# Side-chain changes in a nanobody against an XRE family regulator

The target is an XRE family DNA-binding transcriptional regulator from Flavobacteriaceae, possibly a single domain of it.

Target sequence: MNIIRLKEVLKKKGVTGKELAEKVGVTAGSISNISNGSIPRSETLVKIAQALDVDIRELFVSTKKNKTDNEKLKDAVRNIQEVISSNE

Starting nanobody, numbered sequentially: QVQLVESGGGLVQAGGSLRLSCAASRRTFVLAPMAWFRQAPGKEREFVAKIGFSGGSTTYGDSVKGRFTISRDNAEYLVYLQMDSLKPEDTAVYYCAAEDFSYGPSGRTYKTYWGQGTQVTVSS

The two are predicted to dock like this:
């Protein structure tokens, strides 16, 4: 389950992954991986949110009821647990 | 190469309105906060307005608040300054500025790019 909304945010802002990568100081491949669901370190997420001029919460899917049913909530929790278990 | 070009300046009567435009290259514009500054002869450069890349984060100098509106068109790489209720004391050269930042080994660094300026003259 992909809990990262970076691809959608980049599209809305009209910013390429390469342009964001240059501003954040990471590779374009790293941005591509994040857009596809890889969860980066918190420092990288902060840099991304700051560069895009958005609240960091905009980089994540919502787990609140008005956007999700029980299935979405369960999937989001499972993804977090799986990332923690994988040691990154 | 500097890629900020202001336009729309001119002579206007007190109480009138004027709209300034600033055209930027994509490289200078993307992810950049944009701002307007002004400088009257013999005075220090004064902050006028700033807008964040998202378009919702605006800040104004006290002397222009309520009269000037900054906006941006991210699709066309344009920044505007709508100036209403103009006063003779608004007479100045108006400069567009872009803040370019990056993360390097020492953290966040920035560089400001300036346009050549456009003259606004408000007659009494």

All structures and outcomes here are computed predictions, not measurements.

## 1. L31F + A32S + Y103F

This variant ranks better than the start and becomes the current lead. In CDR1, Phe31 keeps leucine's packing on target Val15 and Lys23 and trades Leu52 for Glu19 and Ala51, suggesting that a broad ring suits this patch. In CDR3, Phe103 gives up tyrosine's hydrogen bonds but packs on target Lys23, Val24, Lys47 and Gln50. Position 32 makes no steady contact. No single change can be credited.

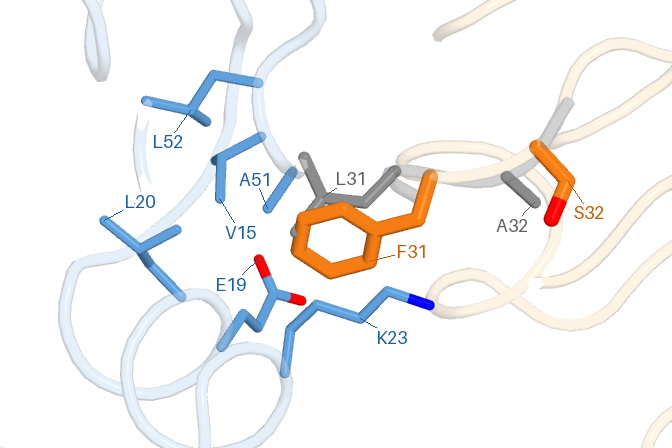
L31F + A32S near target Val15, Glu19, Lys23 and Ala51, with old side chains gray, new ones orange and target residues blue. Throughout, dashed lines are the polar contacts of just the one model drawn; the description keeps to bonds found in a majority of the models.

## 2. R26L + F101S

The pair ranks far worse, with no reliable binding pose. In the current lead, Arg26 of CDR1 forms a salt bridge with target Glu19 and a hydrogen bond to Gly14's backbone, while Phe101 of CDR3 packs on target Lys23 and Ala51. Leucine cannot make those polar bonds, and serine offers little packing surface.

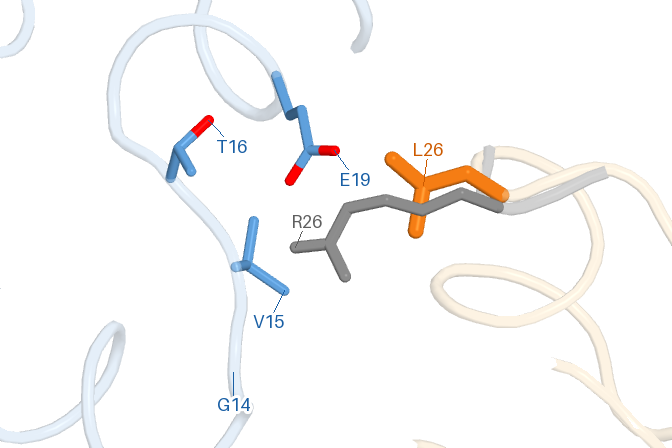
R26L laid onto the earlier pose, near target Gly14 and Glu19.

## 3. K111R

The ranking is essentially unchanged, so the current lead stays. Neither side chain at this CDR3 position steadily touches the target, and the charge is preserved.

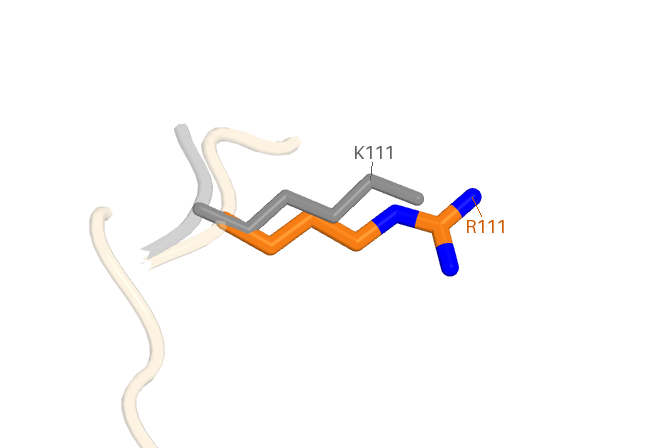
K111R, with no target residue close enough to draw.

## 4. R27K + F103L + R108N

This combination ranks worse and is dropped. Leu103 gains backbone hydrogen bonds and reaches target Ala51, but loses the ring's packing on Lys23 and Val24. In CDR3, Asn108 only grazes target Lys47, whereas arginine packed on Gln50. Position 27 makes no steady contact. The lost packing may outweigh the new bonds.

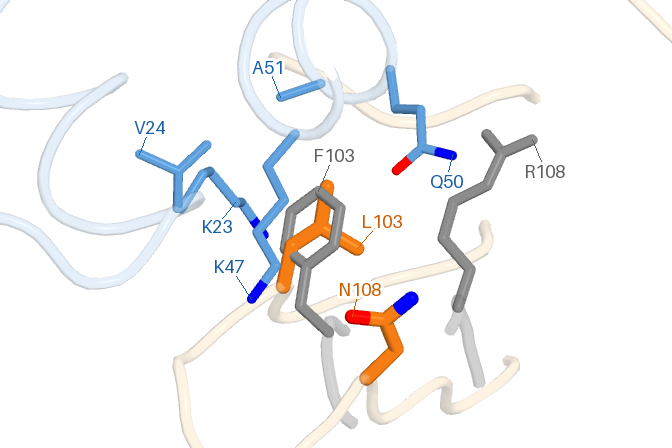
F103L + R108N near target Lys23, Val24, Lys47 and Gln50.

## 5. F31I + F101L

These changes rank far worse, and no dependable pose emerges. Both remove rings that packed on target Lys23 and Ala51. The replacements are still hydrophobic, so size or shape probably matters at one or both positions.

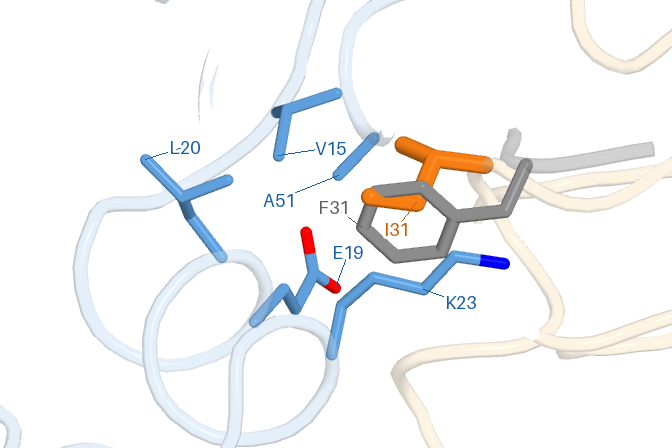
F31I near target Val15, Glu19, Lys23 and Ala51.

## 6. D100N + F103Y

The variant ranks better and takes over as the current lead. In CDR3, Asn100 merely brushes target Lys23, giving up aspartate's salt bridge. Tyr103 hydrogen-bonds to target Gln50 and the Lys47 backbone, and the binder's Phe31 and Phe53 gain contacts. The salt bridge appears dispensable, perhaps because exposed charges are already well solvated by water.

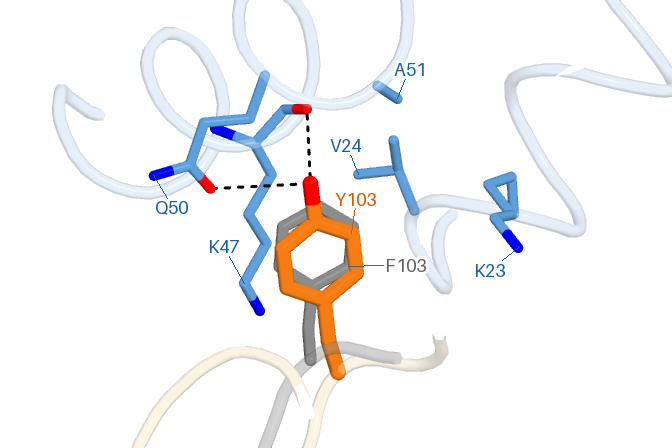
F103Y near target Val24, Lys47 and Gln50.

## 7. F53Y + Y103L + R108Y

This trio ranks far worse and cannot be placed confidently on the target. Phe53 of CDR2 had packed on target Val15, Leu52 and Asp53, a partly nonpolar site where a hydroxyl may fit poorly. The loss of the binder's Tyr103 ring or of Arg108, both touching target Gln50, could also be responsible.

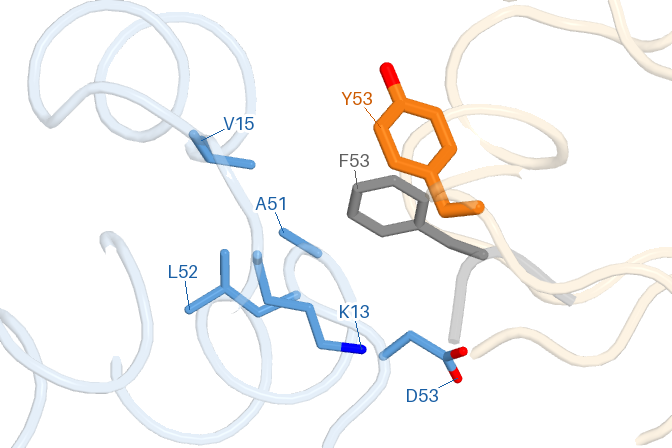
F53Y near target Val15, Leu52 and Asp53.

## 8. S54Q + F101V

The result ranks far worse, without a credible pose. Ser54 of CDR2 had hydrogen-bonded to target Asp53 through both backbone and side chain. Glutamine may be too long for that arrangement, and Val101 too small to replace the ring against target Lys23.

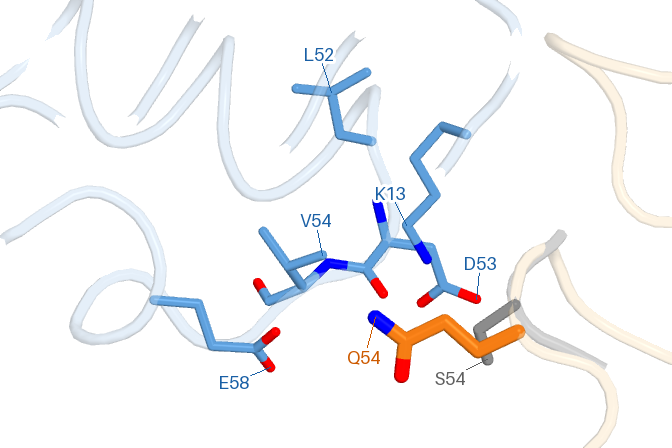
S54Q laid onto the earlier pose, near target Lys13 and Asp53.

## 9. G52S + Y103F

This pair ranks better and is carried forward. In CDR2, Ser52 hydrogen-bonds to target Asp53, which glycine scarcely reached. Phe103 exchanges tyrosine's hydrogen bonds for packing on target Lys23, Lys47, Gln50 and Ala51. Swaps in both directions at 103 have now accompanied gains, so neither ring is clearly superior.

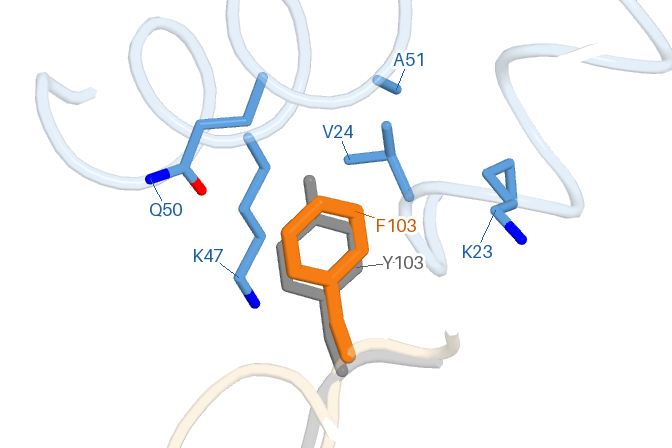
Y103F near target Lys23, Lys47, Gln50 and Ala51.

## 10. E99L

With this single change the design ranks better, giving a new current lead. Neither residue at this CDR3 position steadily touches the target, and the binder's Arg108 loses its packing on target Gln50. The contacts do not explain the gain, though an effect on loop shape is possible.

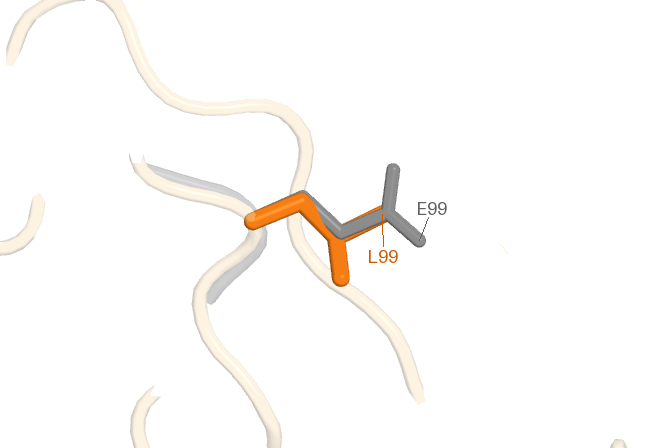
E99L, with no target residue close enough to draw.

## 11. F53L + F103L

Two leucines in place of rings rank far worse. Leu53 packs only on target Asp53, losing Val15 and Leu52, and Leu103 only on target Lys47. The binder's Ser52 and Ser54 each lose a hydrogen bond to Asp53. A new salt bridge from binder Arg27 to target Glu22 apparently cannot compensate.

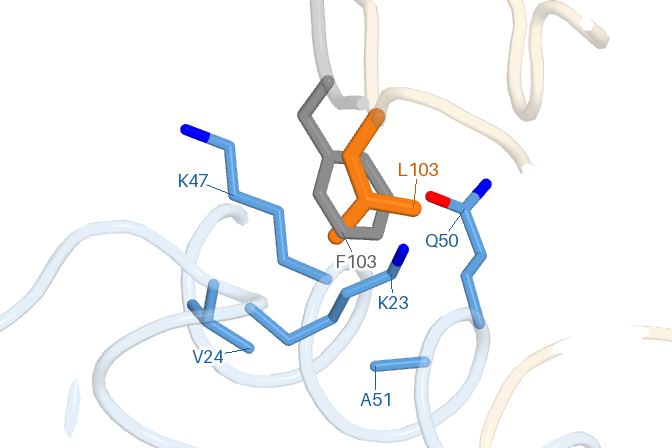
F103L near target Lys23, Val24, Lys47 and Gln50.

## 12. V30I + F31Y

Although conservative, these changes rank far worse. Ile30, like valine, only skims the target. Tyr31 hydrogen-bonds to the backbone of target Glu19 but no longer packs on Val15, Glu19 or Leu20, and CDR2 loses bonds to target Asp53. The hydroxyl may pull the ring off its nonpolar patch.

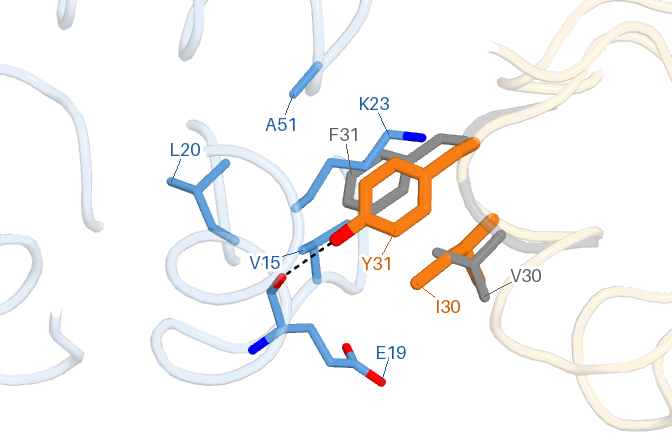
V30I + F31Y near target Val15, Glu19 and Leu20, with the old binder laid onto the new pose.

## 13. F31L + S52G + F53A

This variant ranks far worse than the current lead. Leu31 gains target Leu52 but loses Glu19 and Ala51. Gly52 cannot make serine's hydrogen bond to target Asp53, and Ala53 is too short to reach target Val15 and Leu52. These losses probably add up.

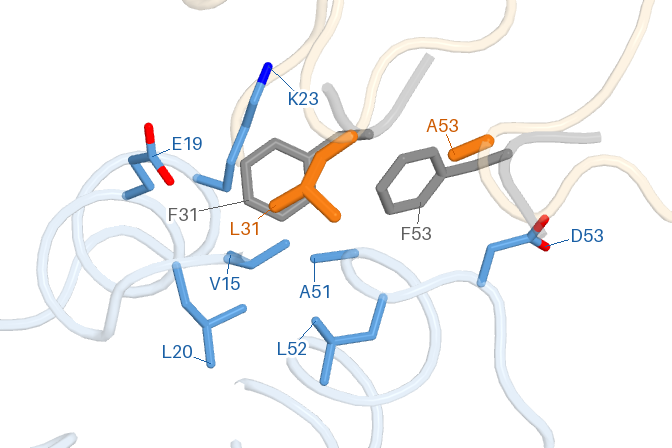
F31L + F53A near target Val15, Glu19, Ala51, Leu52 and Asp53.

## 14. R108Y

Tyrosine ranks worse here and is not kept. It packs on target Gln50, which arginine now hardly touches, so the contacts do not account for the decline. More contact need not improve predicted binding.

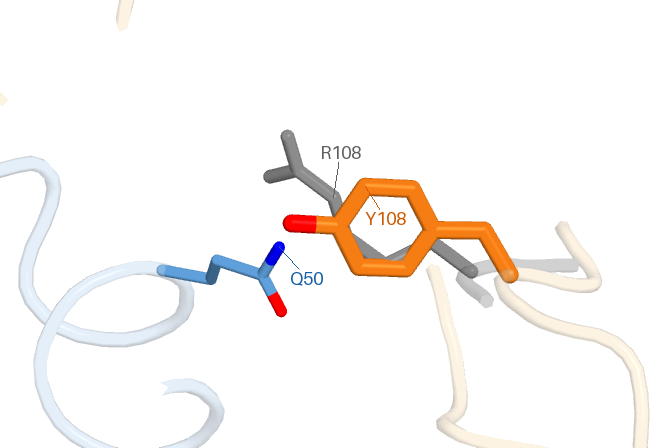
R108Y beside target Gln50.

## 15. F101S

On its own, this change ranks far worse. Ser101 keeps the backbone hydrogen bond to target Lys23 but loses the packing against it. The binder's Phe53 and Phe103 also lose contact with target Val15 and Ala51, respectively. The ring probably both covers lysine's hydrocarbon stem and steadies the wider interface.

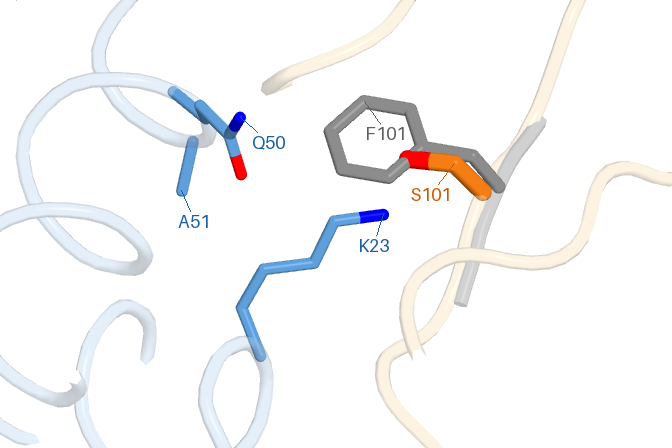
F101S near target Lys23, Gln50 and Ala51.

## 16. F31E + F103E

The double glutamate variant ranks far worse, and its pose is uncertain. Both rings had packed on target Lys23 and Ala51, with Phe31 also on Val15 and Leu20. Despite the nearby lysines, covering these nonpolar surfaces with charged groups is likely costly.

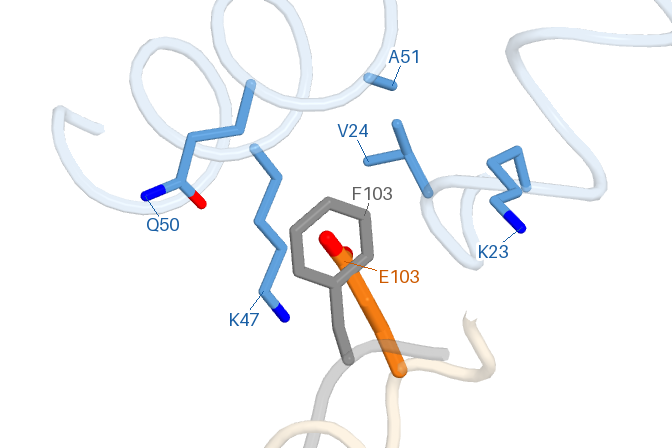
F103E laid onto the earlier pose, near target Lys23, Val24, Lys47 and Ala51.

## 17. S54R + F101Y

These changes rank far worse and yield no trustworthy pose. Arg54 could in principle pair with target Asp53, but may be too bulky for serine's place. Tyr101 adds a hydroxyl to the ring that packed on target Lys23. Either could be at fault.

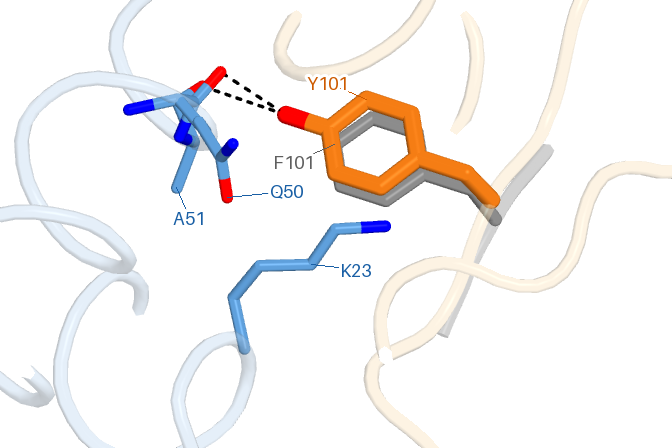
F101Y near target Lys23, Gln50 and Ala51.

## 18. S54V

Valine ranks far worse than serine. It packs on target Lys13 but loses all of serine's contacts with target Asp53, and the binder's Ser52 and Phe53 lose their hydrogen bonds to that aspartate too. A small polar side chain seems to hold this network together, consistent with the glutamine and arginine variants.

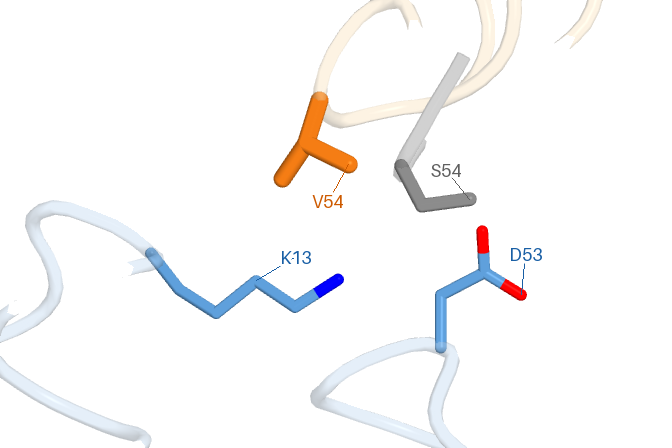
S54V near target Lys13 and Asp53.

## The best design and what the target favors

The best design is variant 10, which carries L31F + A32S + G52S + E99L + D100N + Y103F. It ranks far better than the start and has a confidently predicted interface.

Final sequence: QVQLVESGGGLVQAGGSLRLSCAASRRTFVFSPMAWFRQAPGKEREFVAKISFSGGSTTYGDSVKGRFTISRDNAEYLVYLQMDSLKPEDTAVYYCAALNFSFGPSGRTYKTYWGQGTQVTVSS

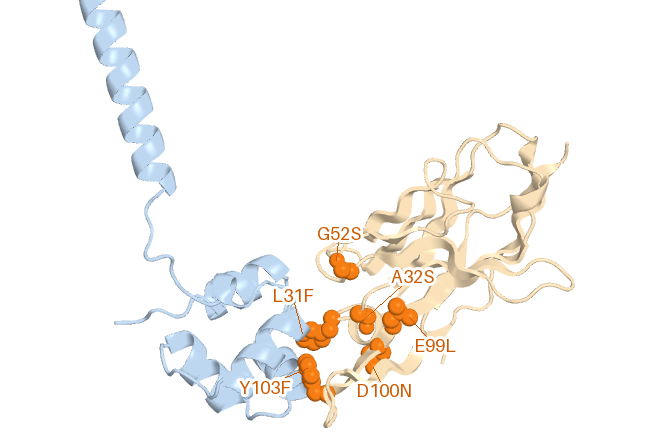
The final complex, with the target pale blue, the binder pale orange and side chains that differ from the start as orange spheres.

The predictions favor four aromatic binder residues. Phe31 covers target Val15, Glu19, Leu20, Lys23 and Ala51, while Phe53 meets Val15, Leu52 and Asp53. Phe101 lies against target Lys23, and Phe103 spans Lys23, Val24, Lys47, Gln50 and Ala51. Tyrosine also serves at 103. Of these rings, only Phe101 was replaced in isolation.

Around this packing, the predictions favor small hydrogen-bond donors, Ser52 and Ser54, facing target Asp53, and retain binder Arg26 beside target Gly14 and Glu19. Leucine is preferred to glutamate at binder position 99, although it makes no steady contact.

They argue against shrinking or charging the rings, placing a nonpolar or long side chain at 54, and using tyrosine at 108. Tyrosine at 31, 53 or 101 also looks risky, though each was tried only alongside other changes.